Mutating an antibody Fv against a Bradyrhizobium H-NS family protein

The target, an H-NS family nucleoid-associated regulatory protein (possibly one domain of it): MRDYQSMSLDDLLLHHHEISETIQQRTNLKSHLTKPRKAYPPVRPKYRNPNNPSQTWCGRGSQPRWVHDLLAAGTTLEDIKLT

The starting antibody Fv: VH: EVQLQQSGPELVKPGASVKMSCKASGYTFTDSNMHWVKQKPGQGLEWIGYILPSNGETKYNEKFKGKATLTSDKSSSTAYMELSSLTSEDSAVYYCARNFTLSYWGQGTLVTVSA VL: DIVMTQSPATLSVTPGDRVSLSCRASQSIGLNLHWYRQKSHESPRLLIKYADTLMSGIPSRFSGSGSGSDFTLSINSVEPEDVGVYYCQNTYEVPFTFGSGTKLEIK

Backbone model:
Amino acid sequence: MRDYQSMSLDDLLLHHHEISETIQQRTNLKSHLTKPRKAYPPVRPKYRNPNNPSQTWCGRGSQPRWVHDLLAAGTTLEDIKLT
Amino acid sequence: EVQLQQSGPELVKPGASVKMSCKASGYTFTDSNMHWVKQKPGQGLEWIGYILPSNGETKYNEKFKGKATLTSDKSSSTAYMELSSLTSEDSAVYYCARNFTLSYWGQGTLVTVSA
Amino acid sequence: DIVMTQSPATLSVTPGDRVSLSCRASQSIGLNLHWYRQKSHESPRLLIKYADTLMSGIPSRFSGSGSGSDFTLSINSVEPEDVGVYYCQNTYEVPFTFGSGTKLEIK
Repeated sequence: MRDYQSMSLDDLLLHHHEISETIQQRTNLKSHLTKPRKAYPPVRPKYRNPNNPSQTWCGRGSQPRWVHDLLAAGTTLEDIKLT
Repeated sequence: EVQLQQSGPELVKPGASVKMSCKASGYTFTDSNMHWVKQKPGQGLEWIGYILPSNGETKYNEKFKGKATLTSDKSSSTAYMELSSLTSEDSAVYYCARNFTLSYWGQGTLVTVSA
Repeated sequence: DIVMTQSPATLSVTPGDRVSLSCRASQSIGLNLHWYRQKSHESPRLLIKYADTLMSGIPSRFSGSGSGSDFTLSINSVEPEDVGVYYCQNTYEVPFTFGSGTKLEIK
């Protein structure tokens, strides 16, 4: 039995991604899936906060507040981009 | 490719002023900031300040307030630094460099202050 | 102002040696530490940004580590082309101070 109410958001997103990939694989044998939403965990963060390295961003979706604050202070996305 | 081309060497007398340039190419000038760095002959690096070309905002090392003035011209993608009231302590190579990580550097402008 | 202290001031090595260059900040700066190398008569070149991120085009023998106030640049097998002066720089707060440099030379 799965208790989704006690799981962290990150764990929920990982499970959602795994289920979605399985469904996509089963339906992609027919090559027609439109994907308005993908619940992918960030496999490769694109940016990292140099003031708090646990904060990362994949570069998609809404810009995190820590990114906005760094940009407002003069840092650029290219500066904080992970390679 | 990103390039920063600095103006040529300057030989100036004490008490004068000098204005040097740093012409940027290969990126959107207003999406970045430009830093200036001093290096006296045979010595280390000293951060002067930066300018944000998008709005003209500047930050200075307090040591250089009143000595250095940073400006830019969006239409020519060029950053400028003016040094005033020159003394022999201002004899150095001055670099422009792009962004907080100083990921690209100009070739340097040599300033020699000589009586 | 944040003081960046580099040691040693000079490091004389033999090609193939593994070396470590130290940089200490007078207060915690997180990962806001960058490493540059300046070869004779050249502009400085960014090697590593934000303590540990190796720049494109820099050989993989270079690596960076540390966070907070203690940082290390490592070269796992020095080559003759690595001679130069190595600087660290804080970008945690203005002024964005440099260390005094470590001169790397070949015996």

The target site joins a loop carrying Arg48, Pro50, Asn51 and Pro53 to the partly helical stretch from Ala73 to Leu82. Antibody residues are marked heavy or light and numbered sequentially along each chain; unmarked residues are the target's. Nothing here was assayed: all structures and effects on binding are model predictions. Each variant is made from the running best, initially the starting Fv.

1. Light Lys49, a framework residue, hydrogen-bonds to the backbone of Glu78, Asp79 and Lys81. Does light K49V reduce affinity for the target? Yes, predicted affinity falls sharply, and the mutation is set aside. No reliable pose emerges. Valine is short and has no side-chain donor, so it probably leaves those backbone groups without a partner.

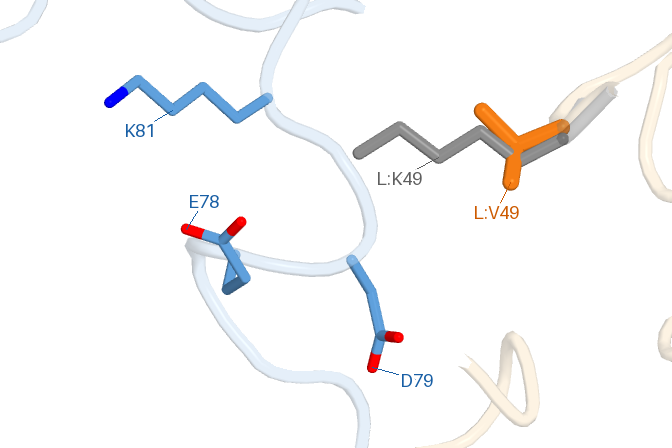
Light K49V, laid onto the earlier pose beside Glu78, Asp79 and Lys81, with the old side chain gray, the new one orange and target residues blue. Here and below, any dashes link polar atoms that lie close in one sampled model; only those that persist from model to model count as bonds in the text.

2. Heavy Leu52, in CDR-H2, has no consistent contact with the target. Would dropping heavy L52D mean missing a better binder? No, predicted binding declines, and the starting Fv stays. The variant's placement is uncertain, and no lost contact explains the decline.

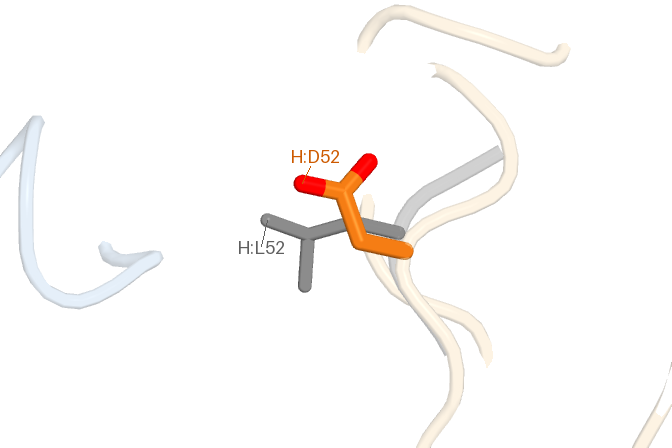
Heavy L52D, with no target residue near enough to draw.

3. In CDR-L2, light Thr53 grazes Arg48, Leu82 and Thr83, while the backbone of light Leu54 hydrogen-bonds to Thr83. What do light T53K and L54F together do to the interaction? They are predicted to loosen it greatly, and neither is kept. The complex cannot be modelled with confidence. Lysine near Arg48 may be repelled, or phenylalanine may crowd the loop; the pair does not reveal which matters.

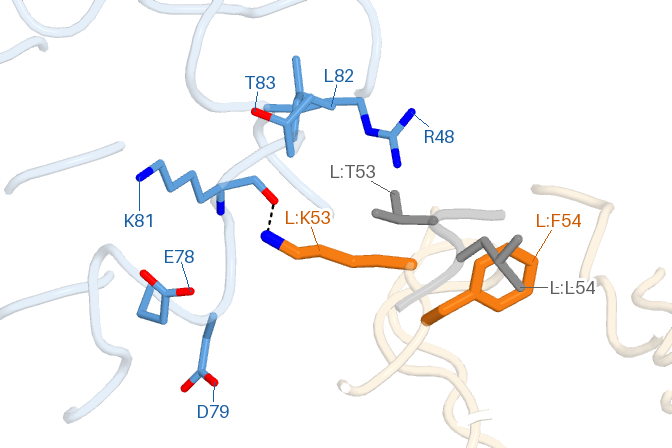
Light T53K and L54F, with Arg48, Glu78, Asp79, Lys81, Leu82 and Thr83.

4. Light Leu31, in CDR-L1, rests against Arg48, Pro50 and Pro53 and shares a backbone hydrogen bond with Pro50. Would light L31N be expected to raise or lower binding? Lower it, and by a lot, so leucine stays. No dependable pose is found. A polar amide is probably a poor substitute for leucine against two nonpolar proline rings.

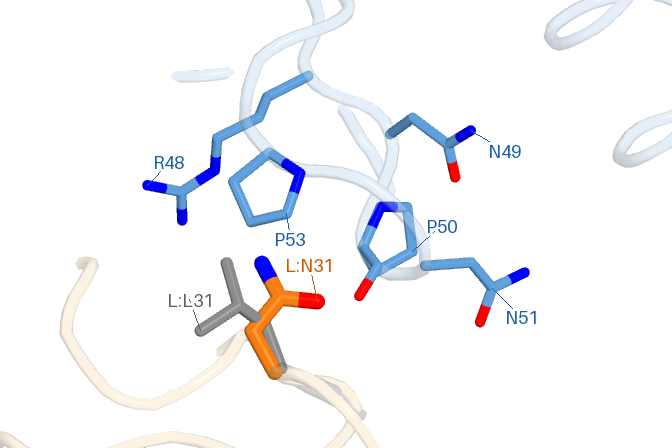
Light L31N, laid onto the earlier pose beside Arg48, Pro50, Asn51 and Pro53.

5. Heavy Thr101, in CDR-H3, sits against Asp79 and hydrogen-bonds to it through both backbone and side chain. How does heavy T101D alter the interaction? The predicted interaction is greatly diminished, and threonine stays. The binding geometry becomes uncertain. Replacing a hydroxyl donor with a carboxylate likely costs a hydrogen bond and sets two negative charges together.

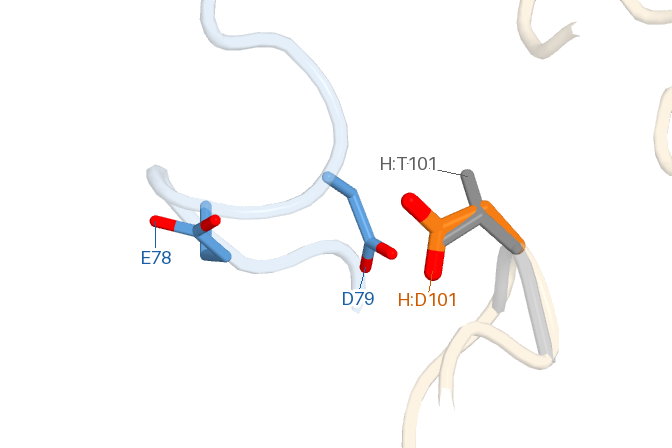
Heavy T101D, laid onto the earlier pose beside Glu78 and Asp79.

6. Heavy Phe100, in CDR-H3, lies against Gly74 and Thr75, and its backbone hydrogen-bonds to Asp79. How would you describe the impact of heavy F100L on binding? Strongly negative, the prediction says, so it is not adopted. The variant finds no convincing pose. Leucine may reach too little of this surface, and it has no polar group to compensate.

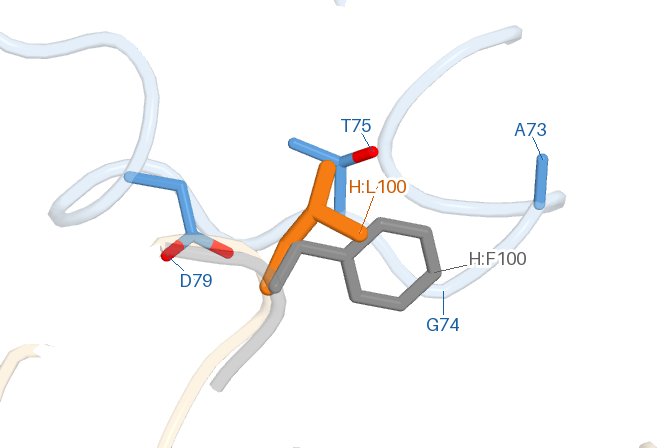
Heavy F100L, with Ala73, Gly74, Thr75 and Asp79.

7. Light Tyr50, in CDR-L2, nestles against Pro50, Asp79 and Ile80, and its backbone hydrogen-bonds to Arg48. Does light Y50R reduce affinity? Yes, the computed drop is large, and tyrosine stays. No trustworthy pose results. A flexible, charged chain probably cannot replace a broad ring against proline and isoleucine, even with Asp79 nearby.

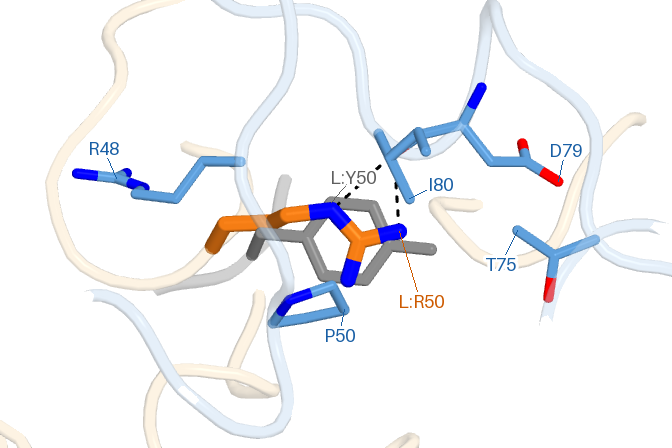
Light Y50R, with Arg48, Pro50, Thr75, Asp79 and Ile80.

8. Heavy Thr101 still holds Asp79 through backbone and side chain. Would skipping heavy T101P mean missing a better binder? No, predicted binding declines steeply, and the running best is unchanged. The model cannot place this variant confidently. Proline has neither a backbone NH nor a hydroxyl, so, like aspartate, it probably fails to satisfy Asp79.

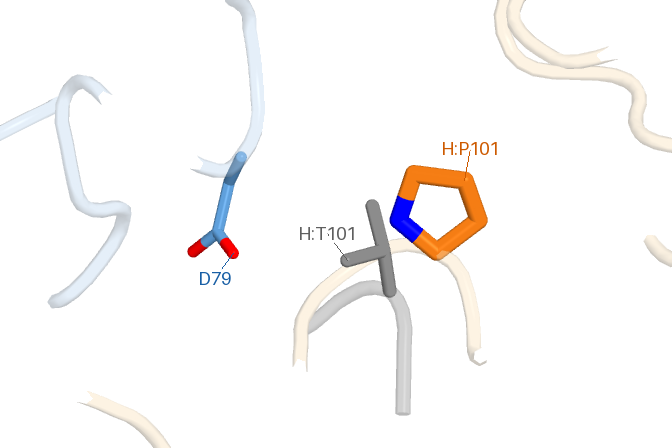
Heavy T101P, beside Asp79.

9. Heavy Asp31, in CDR-H1, only brushes Thr76, while heavy Phe100 covers Gly74 and Thr75. What do heavy D31N and F100Y do to the interaction? They loosen it in the prediction, and both are left behind. The pose is unresolved. One mutation removes a charge and the other adds a hydroxyl to the ring, but neither can be singled out.

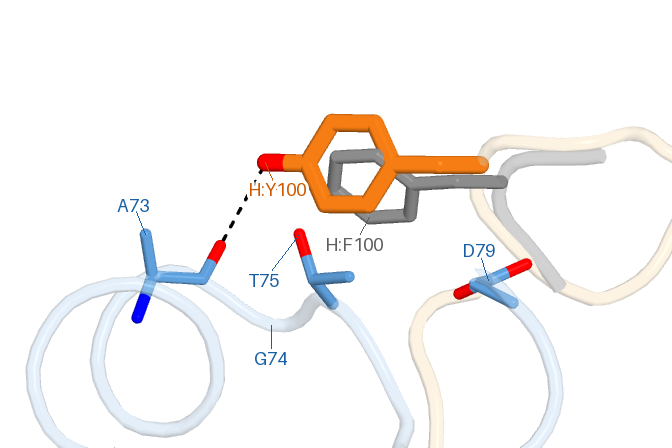
Heavy F100Y, with Ala73, Gly74, Thr75 and Asp79.

10. Heavy Asn33 hydrogen-bonds to the Gly74 backbone, and light Tyr50 spans Pro50, Asp79 and Ile80. Would heavy N33Q with light Y50M be expected to raise or lower binding? Lower it, most likely, so neither is kept. Heavy Gln33 bonds to the Ala73 backbone and touches Gly74, while light Met50 retains only Pro50. Heavy Phe100 trades Gly74 for Asp79, and light Lys49 loses its bond to Asp79. Losing the tyrosine ring is a plausible cause, though the glutamine may contribute.

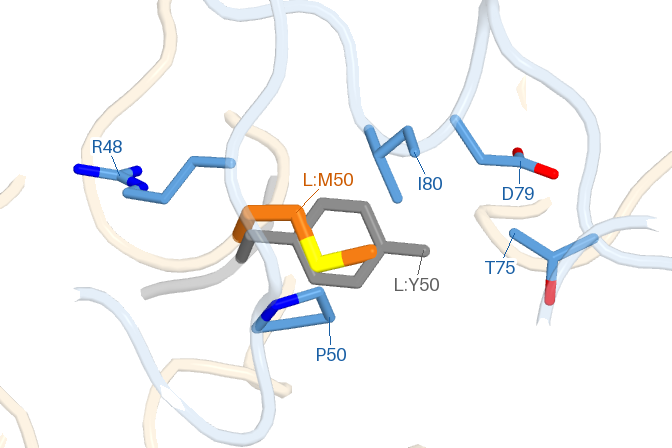
Light Y50M, with Arg48, Pro50, Thr75, Asp79 and Ile80.

11. Heavy Met34, in CDR-H1, makes no lasting target contact. How does heavy M34I alter the interaction? The predicted interaction is enhanced, and this variant becomes the running best. Heavy Ile34 also stays clear of the target, so contacts do not explain the gain. A stiffer, branched side chain might steady the loop from within.

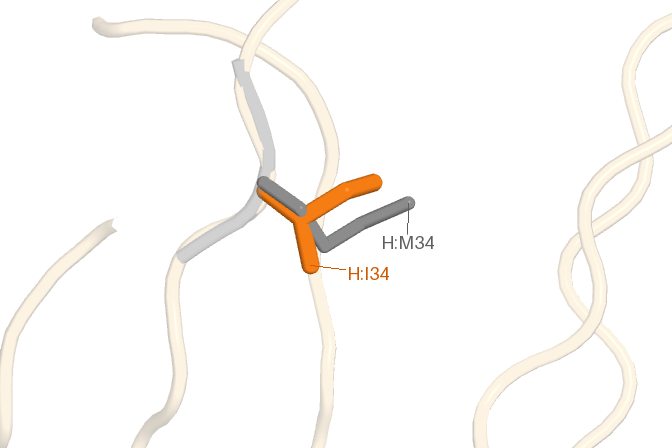
Heavy M34I, with no target residue within drawing range.

12. In the running best, light Thr53 leans on Leu82. How would you describe the impact of light T53V on binding? Positive, as modelled, and it is carried forward alongside heavy M34I. Light Val53 keeps the same contact. Exchanging a hydroxyl for a methyl preserves the shape and probably suits the nonpolar leucine better.

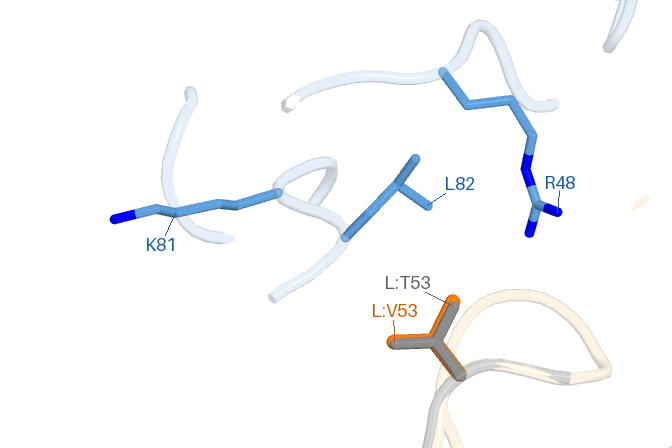
Light T53V, with Arg48, Lys81 and Leu82.

13. Heavy Leu52 still has no regular target contact, and heavy Phe100 lies on Gly74 and Thr75 with a backbone bond to Asp79. Do heavy L52D and F100R together reduce affinity? No, they raise predicted affinity, and both join the running best. Heavy Arg100 hydrogen-bonds to Thr75 and the Ala73 backbone and lies along Thr75, though the bond to Asp79 is gone. Heavy Asp52 stays away from the target, heavy Asn33 loses its bond to Gly74, and heavy Asn99 moves from Thr76 to Asp79. Arginine's reach and donors plausibly help, since L52D alone fared worse in the starting Fv, but F100R is never tested by itself.

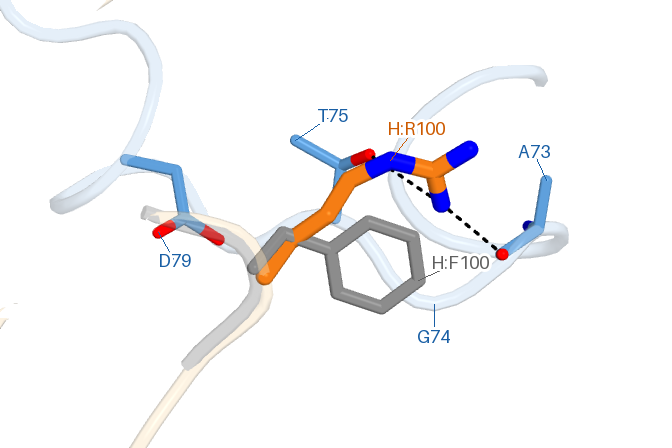
Heavy F100R, with Ala73, Gly74, Thr75 and Asp79.

14. Heavy Asn99 now touches Asp79, and light Leu31 still covers Arg48, Pro50 and Pro53. Would passing over heavy N99Y with light L31D mean missing a better binder? No, predicted binding falls heavily, and neither is adopted. No credible pose is obtained. Aspartate, like asparagine, may suit the prolines poorly, and tyrosine may crowd Asp79; their effects cannot be separated.

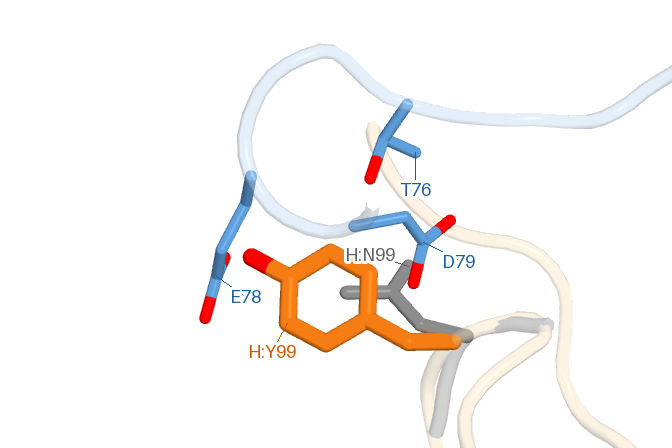
Heavy N99Y, laid onto the earlier pose beside Thr76, Glu78 and Asp79.

15. Heavy Ser32 has no stable target contact, while light Leu31 sits on the proline-bearing loop. What do heavy S32N and light L31G do to the interaction? They are predicted to loosen it, so the running best stands. Light Gly31 keeps the backbone bond to Pro50 but loses the packing, and heavy Asn32 just reaches Glu78. Heavy Asn33 regains its bond to Gly74, and heavy Asn99 leaves Asp79 to touch and hydrogen-bond with Thr76. The missing leucine side chain may outweigh these gains, although the pair leaves that unproven.

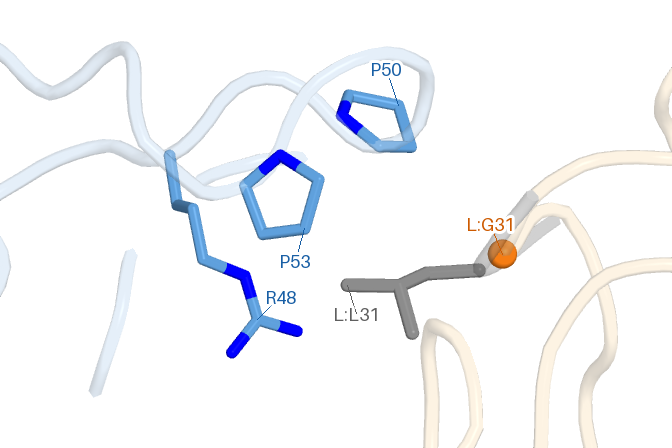
Light L31G, with Arg48, Pro50 and Pro53.

The best design overall carries heavy M34I, L52D and F100R and light T53V. It is predicted to bind far better than the starting Fv, with a confidently modelled interface.

Its sequence: VH: EVQLQQSGPELVKPGASVKMSCKASGYTFTDSNIHWVKQKPGQGLEWIGYIDPSNGETKYNEKFKGKATLTSDKSSSTAYMELSSLTSEDSAVYYCARNRTLSYWGQGTLVTVSA VL: DIVMTQSPATLSVTPGDRVSLSCRASQSIGLNLHWYRQKSHESPRLLIKYADVLMSGIPSRFSGSGSGSDFTLSINSVEPEDVGVYYCQNTYEVPFTFGSGTKLEIK

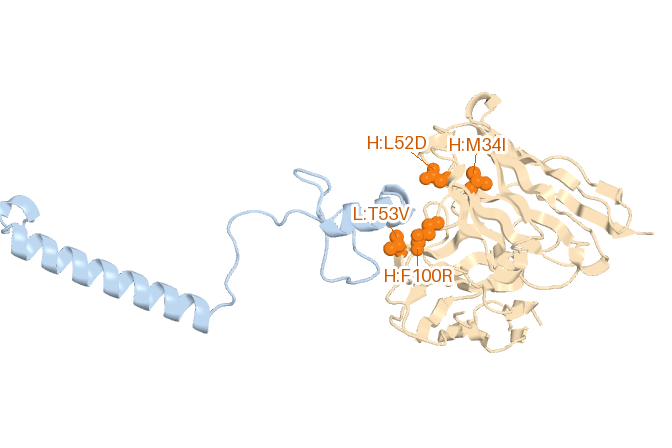
The final complex, with the target pale blue, the antibody pale orange and the side chains that differ from the start as orange spheres.

For this target, the predictions favor hydrogen-bond donors around Asp79: lysine at light 49 for the backbone from Glu78 to Lys81, and threonine at heavy 101 for Asp79 itself. They favor nonpolar surface elsewhere, with leucine at light 31 over Pro50 and Pro53, tyrosine at light 50 against Pro50 and Ile80, and valine at light 53 on Leu82. At heavy 100 they favor a long arginine reaching Ala73 and Thr75, at least when paired with aspartate at heavy 52. Isoleucine at heavy 34 appears to help indirectly.

The final model also has salt bridges from heavy Arg98 to Glu78 and from light Asp52 to Arg48, and a hydrogen bond from light Asn32 to Asn51, though no variant tests them. The predictions argue against valine at light 49, aspartate or proline at heavy 101, leucine at heavy 100, losing the ring at light 50, and polar or tiny residues at light 31.